The surface this nanobody covered lay on a nucleotidyltransferase domain-containing protein. It took in a helix rich in charged side chains, a loop of prolines and arginines, and a tyrosine and tryptophan nearby.

Target sequence: MPENSSIFENSLRQLKETVIETFSDEDVYVILFGSRARGDFSHTSDIDVGILPRRPYNRKKLTLLREKIDDLNIPYSVDVVDISNVSDAFREKVMEEGIVWKNWR

Starting nanobody: QVQLQESGGGLVQPGGSLRLSCAASGFTIRYNTMSWVRQAPGEGREWVSDISTLDGETFYADSVKGRFTIARDNVKNTLYLLMDSLKSDDTAVYYCARSLYAGLDNLDYIDHWGQGTQVTVSS

A model of the two together, with the target as the first chain:
């Protein structure tokens, strides 16, 4: 199992770097959430990433990010969600369970 | 359902202090940006202060900076505005509000308003 853990850790690092780079000049939080943040994931679990803007941002960056993630060819499904556009209950769950990857700055 | 109820307003002399409270229900204040907004007689609404979701970074209008303090109690789900060194210009109805964004002087981003509490600064 060490190789699988190494693959996940490398994939997560690549993903994190890509998301932070894409939003480096935007005033947003980036939050890992879902089973990967909770610790109750399986090998097939998605990697769930939330974007929470403090200020309006260039929404084309979300589309660009999804394209960049596809190009990474990591062996995990990634879901990127703008959590300002979701229900109060879902957003609060993301924020309660999530691991912050990027602050406002 | 989302509800915001302000309290603690009243009559105070110039130089005095007052603490406003806002009890929130139907959502968790820690996970939301919260704002105070005021409306003086005959004027439009003026943004006063924000406290941002999660990390609780605070922002203030220049007119109140150094005199007012926004704070929250996540256990009581209550927002506060501590007002010191009050001036007659601070006379207004004060509203608790929930905002989509923090650190912006733009009331269009507020999605819920309280009913307001009157603060009167008079000798």
């Amino acid at each position: 199992m060490p190789e699988n853990s190494s693959i996940f850790e490398n994939s997560l690092r690549q993903l994190k770097e890509t998301v932070i780079e894409t939003f480096s000049d935007e005033d947003v939080y980036v939050i890992l959430f879902g089973s990967r943040a909770r610790g109750d994931f399986s090998h097939t679990s998605d990697i769930d990433v939330g974007i929470l803007p403090r200020r309006p941002y260039n929404r084309k960056k979300l589309t660009l990010l999804r394209e960049k993630i596809d190009d990474l060819n990591i062996p995990y499904s990634v879901d990127v969600v703008d959590i300002s556009n979701v229900s109060d209950a879902f957003r609060e769950k993301v924020m309660e369970e999530g691991i912050v990857w990027k602050n406002w700055r | 359902q989302v509800q915001l109820q302000e309290s603690g307003g009243g009559l105070v002399q110039p130089g005095g202090s007052l603490r406003l409270s806002c009890a929130a229900s139907g959502f968790t204040i820690r996970y939301n940006t919260m704002s105070w907004v005021r409306q003086a007689p005959g004027e439009g609404r003026e943004w006063v202060s924000d406290i941002s979701t999660l990390d609780g970074e605070t922002f203030y209008a220049d007119s109140v900076k150094g005199r007012f303090t926004i704070a929250r109690d996540n256990v009581k789900n209550t927002l506060y505005l501590l007002m010191d060194s009050l001036k007659s210009d601070d006379t207004a109805v004060y509203y608790c509000a929930r905002s989509l964004y923090a650190g912006l002087d733009n009331l269009d981003y507020i999605d819920h308003w309280g009913q307001g509490t009157q603060v009167t600064v008079s000798s």

Every structure and change in binding here was computed, not measured. Residues are numbered sequentially along each chain, without an antibody scheme.

At the start, the binder's CDR1 met the target helix around E92, CDR2 reached target Y29 and W104, and CDR3 lay along the target loop from P53 to P56. Each candidate was made from the best design so far, the baseline, and compared with it.

## Candidate 1

The binder bearing T53I+Y101Q was predicted to engage far less tightly than the baseline. Binder T53 had only grazed the target, whereas Y101 had rested along target P53, R54, R55 and P56. Losing that broad ring was a plausible cause, but no reliable pose emerged to check it.

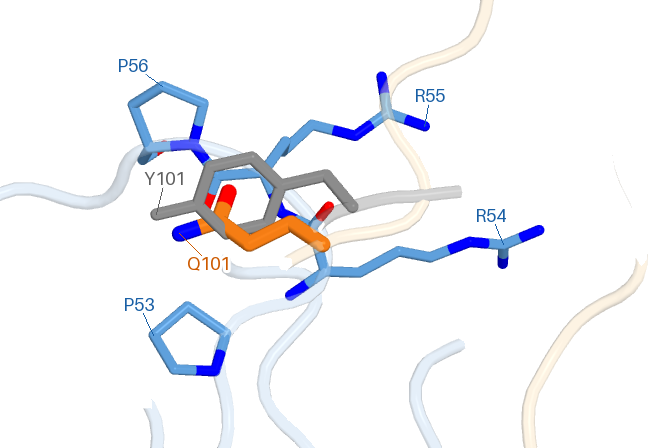
Y101Q beside target P53 to P56, with the old side chain gray, the new one orange and target residues blue. Only one of the repeated predictions is pictured each time, with dashes for its possible hydrogen bonds; some don't hold up in repeat predictions, and the text doesn't count them.

## Candidate 2

For S52Y+Y101R, the prediction was greatly weakened binding. Binder S52 had just brushed target W104. Tyrosine added bulk there, while R101 may have been repelled by the target loop's arginines, though the pose was too uncertain to tell.

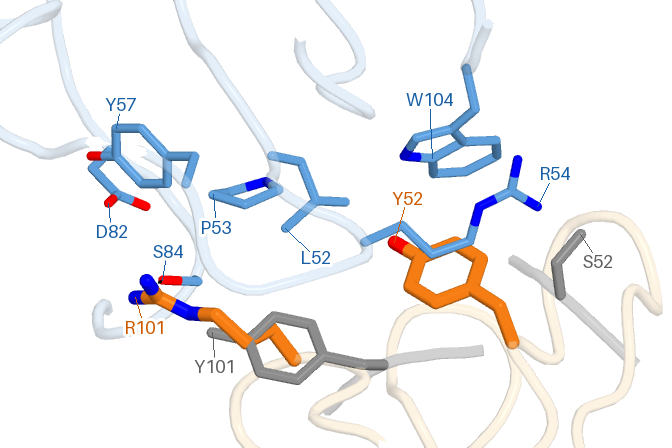
Y101R and S52Y with target residues including P53, R54 and W104.

## Candidate 3

N32D+Y101V amounted to a large predicted setback. Binder N32 had hydrogen-bonded to target E92, so aspartate risked pairing two acids, and valine lacked the reach of Y101. Without a dependable pose, either remained a suspect.

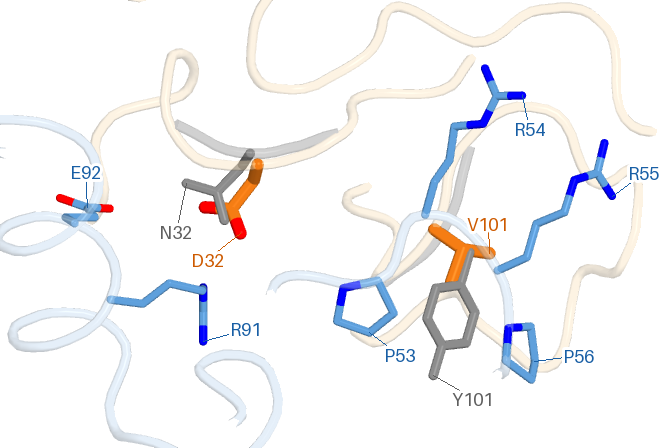
Y101V and N32D laid onto the earlier design's pose, near target P53 to P56, R91 and E92.

## Candidate 4

Once Y101I+L104W was introduced, the nanobody became a far weaker predicted binder. Binder L104 had leaned on target R55, so both edits altered contacts with the same loop. The candidate could not be placed confidently; hydrophobic character alone was apparently insufficient.

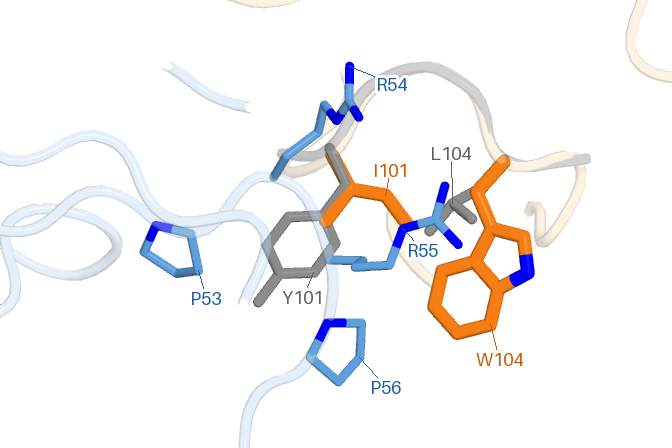
Y101I and L104W beside target P53 to P56.

## Candidate 5

With L100G+L104R, the binder was expected to bind much less avidly, again with no trustworthy pose. Binder L100 had scarcely touched target P53, but glycine may have loosened CDR3, and R104 may have repelled target R55. The starting design remained the baseline.

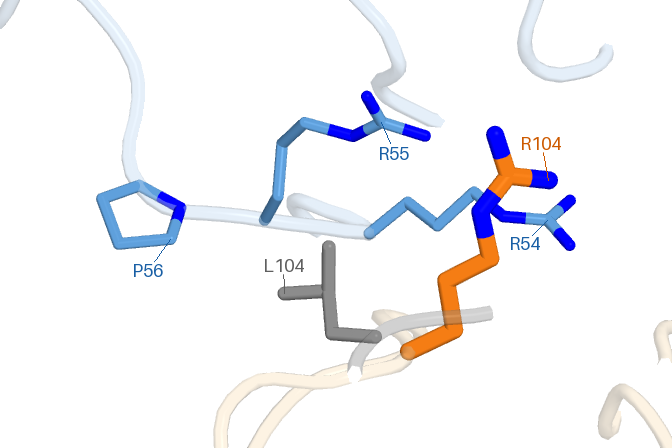
L104R beside target R54, R55 and P56.

## Candidate 6

The binder bearing N32Y+N106D was predicted to engage far more tightly. Binder Y32 kept the hydrogen bond to target E92 and spread its ring across D88, R91 and E92, while neighbouring Y31 gained a backbone hydrogen bond to target R91. Tyrosine can cover the carbon stems of charged residues while still offering a polar tip. Binder position 106 made no lasting contact before or after, so N32Y seemed the likelier contributor, though it was not isolated. Both edits were carried forward.

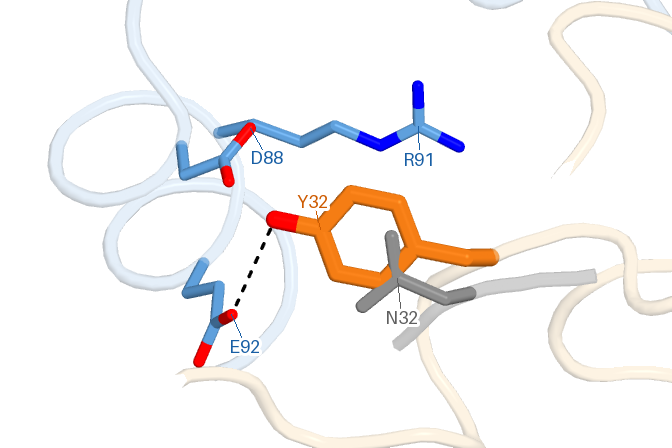
N32Y beside target D88, R91 and E92.

## Candidate 7

For T53M+Y109E, computed binding fell sharply. Binder T53 had rested against target W104; methionine also reached Y29, L52 and M95. Binder E109 still touched target P56, as the tyrosine had. However, binder A102 lost its backbone pairing with target R54, and Y32 left target D88, suggesting that the new packing came with a poorer overall fit.

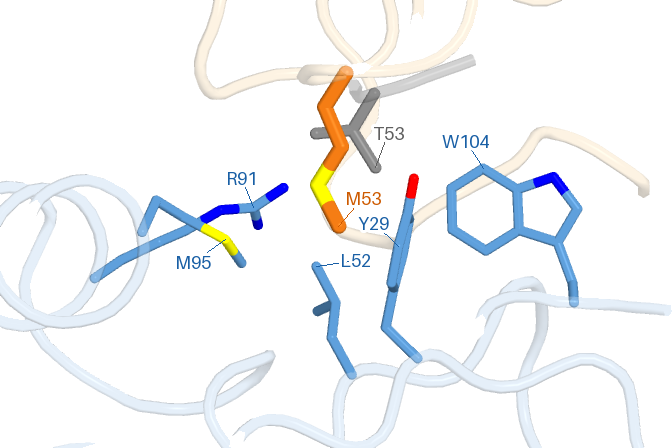
T53M among target Y29, L52, R91, M95 and W104.

## Candidate 8

Y101Q alone was a large predicted setback. Glutamine kept contact with target P53 and R54 but gave up R55 and P56. Across the interface, binder T28 and Y31 lost their hydrogen bonds to the helix. This isolated the value of Y101, whose ring probably helped seat the whole nanobody.

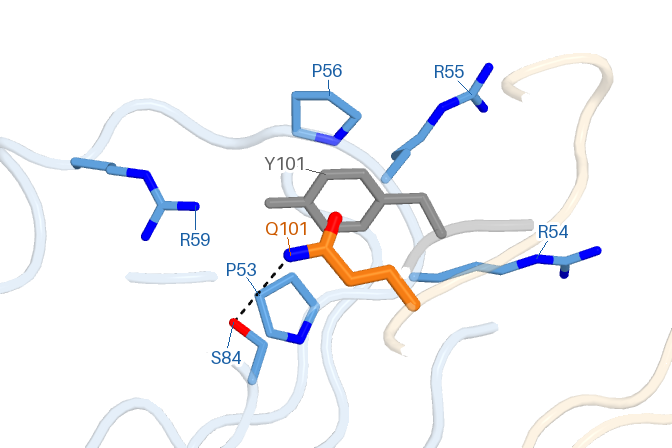
Y101Q with target P53 to P56, R59 and S84.

## Candidate 9

Once S52A was introduced, the nanobody became a tighter predicted binder. Serine had sat against target W104; alanine only skimmed target R54, and binder D55 took over from T53 in touching W104. The contacts did not clearly explain the gain, though shedding a poorly satisfied hydroxyl may have helped. S52A joined the baseline.

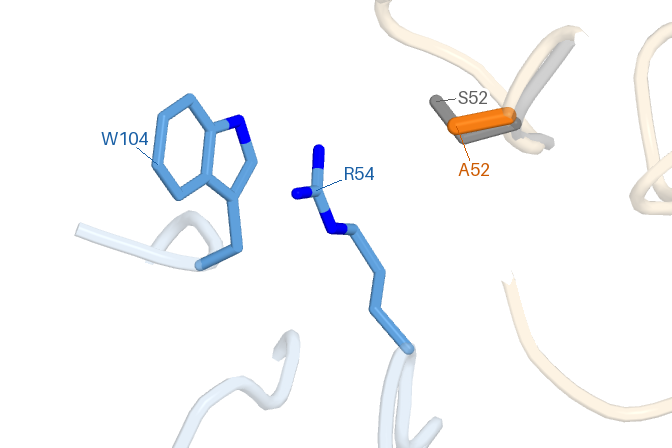
S52A near target R54 and W104.

## Candidate 10

With T33V+D105E, the binder was expected to bind about as before. Neither position held a steady target contact in either form. Elsewhere, binder F59 gained packing against target R54 while D55 lost its salt bridge to it, among shifts that perhaps cancelled. Neither edit was kept.

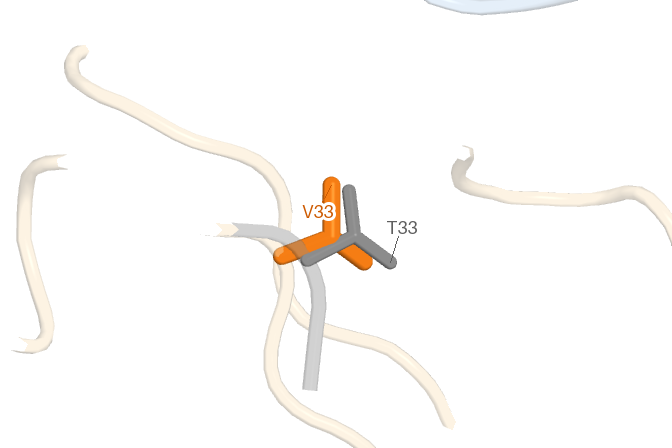
T33V, with no target residue close enough to be drawn.

## Candidate 11

The binder bearing T53M+G103Q was predicted to engage far less tightly. Binder T53 and G103 had made backbone hydrogen bonds to target Y29 and R55, respectively. Both bonds vanished: methionine lay against target L52, and glutamine found no stable partner. Methionine had now appeared in two large setbacks, but never alone, and replacing a flexible glycine could also have been costly.

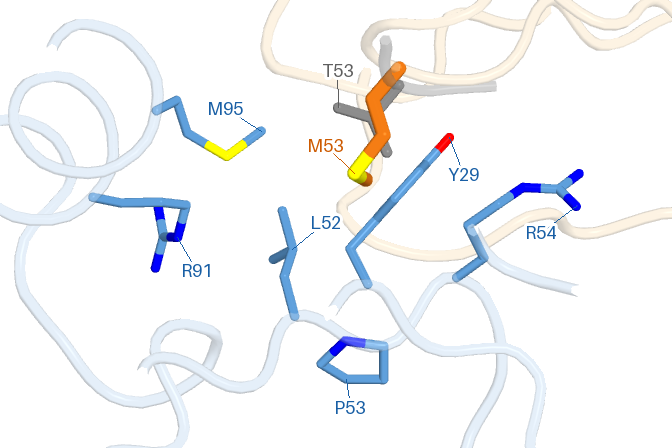
T53M with target residues including Y29, L52 and M95.

## Candidate 12

For A52D+F59E, the prediction was weakened binding. Where alanine had barely reached target R54, aspartate formed a salt bridge, plus a hydrogen bond to target W104. Yet binder position 59 lost its faint touch on R54, T53 lost its bond to target Y29, and L54 left target M95. The new polar contacts apparently did not repay those losses.

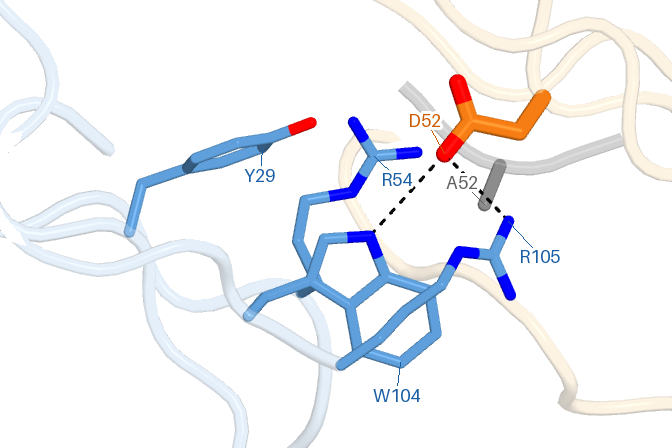
A52D among target Y29, R54, W104 and R105.

## Candidate 13

T53P was a roughly neutral change in predicted binding. Proline preserved the backbone hydrogen bond to target Y29 and, along with binder A52, gained packing against target W104. Lost polar contacts with target R54 and R55 may have offset this. The baseline stood.

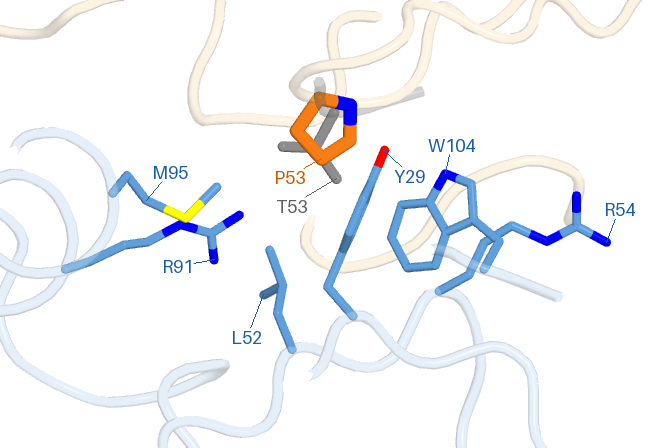
T53P with target residues including Y29, R54 and W104.

## Candidate 14

Once Y32N+T53P was introduced, the nanobody became a weaker predicted binder. Proline again held target Y29 and W104, now touching M95 too. Asparagine, however, merely grazed target R91, surrendering the tyrosine's packing and its hydrogen bond to E92. Since T53P alone had been neutral, the comparison pointed to the loss of binder Y32.

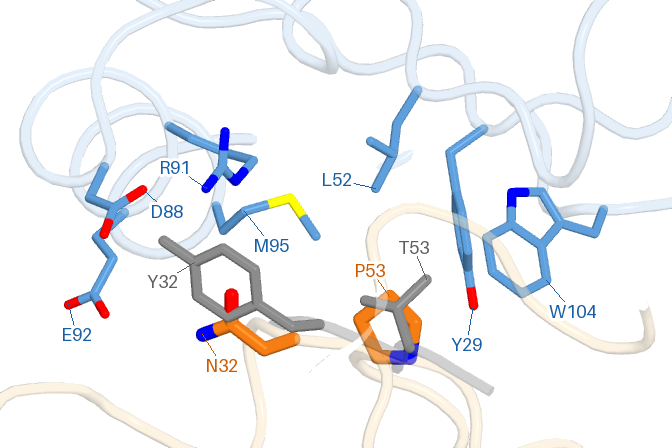
T53P and Y32N with target residues including Y29, R91, E92 and W104.

## Candidate 15

With Y32D+L54F, the binder was expected to bind much less avidly. Binder D32 traded the tyrosine's contacts for a salt bridge to target R91, but sat close to the like-charged E92. Binder F54 kept leucine's contacts with target Y29 and M95 and added V100, while T53 lost its bond to Y29. Repulsion, lost ring packing or crowding could each have contributed.

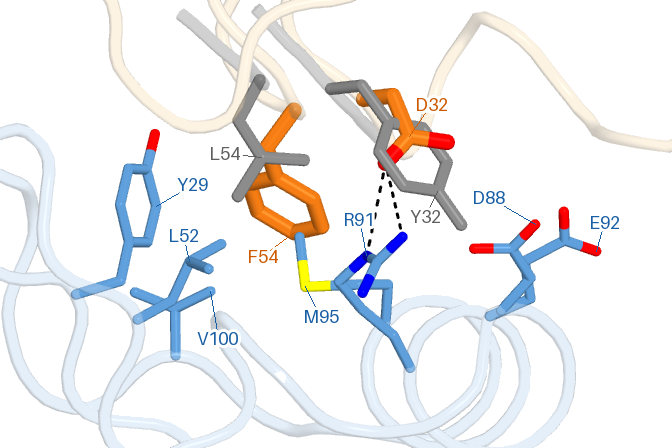
L54F and Y32D with target residues including Y29, R91, E92 and V100.

## Candidate 16

The binder bearing T33V+T53P was predicted to engage more tightly than the baseline. Valine lightly touched target R91 and W104, where threonine had made no steady contact. Proline kept the bond to target Y29 and settled against W104, and binder A102 gained a backbone hydrogen bond to target R54. T53P had been neutral alone, as had T33V alongside D105E, so the two may have cooperated around the tryptophan. Both were kept.

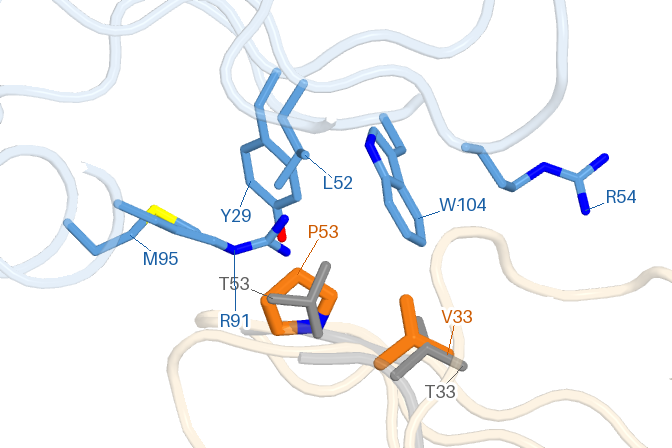
T53P and T33V with target residues including Y29, R91 and W104.

## The design and its target

The best design carried N32Y+T33V+S52A+T53P+N106D. It had a confidently modelled interface and far better predicted binding than the start.

Final sequence: QVQLQESGGGLVQPGGSLRLSCAASGFTIRYYVMSWVRQAPGEGREWVSDIAPLDGETFYADSVKGRFTIARDNVKNTLYLLMDSLKSDDTAVYYCARSLYAGLDDLDYIDHWGQGTQVTVSS

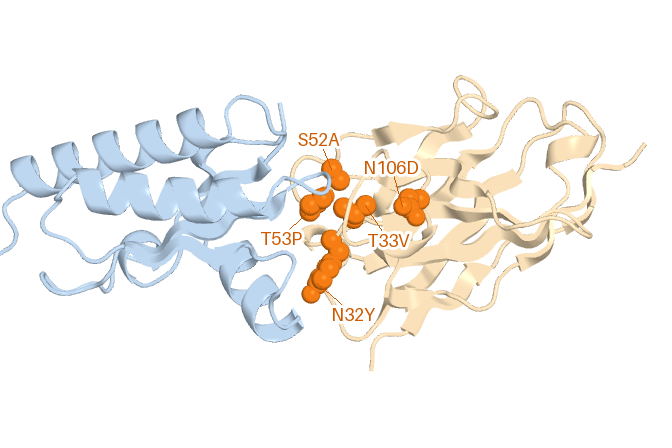
The final complex, with the target pale blue, the binder pale orange and side chains that differ from the start as orange spheres.

So what did this target want? The predictions favored two binder tyrosines: Y101 along the target's P53 to P56 loop, and Y32 across the helix at D88, R91 and E92. Between them, they favored compact nonpolar side chains near target W104, namely alanine at binder position 52 and proline at 53 together with valine at 33. Binder T28, Y31 and R98 also held the helix, while L54 and D55 met target Y29, though none was tested alone.

The predictions disfavored giving up either tyrosine. More tentatively, because the edits came in pairs, they argued against extra bulk at binder positions 53 and 54, arginines facing the target's arginine loop, and acids that gained a salt bridge at the expense of packing.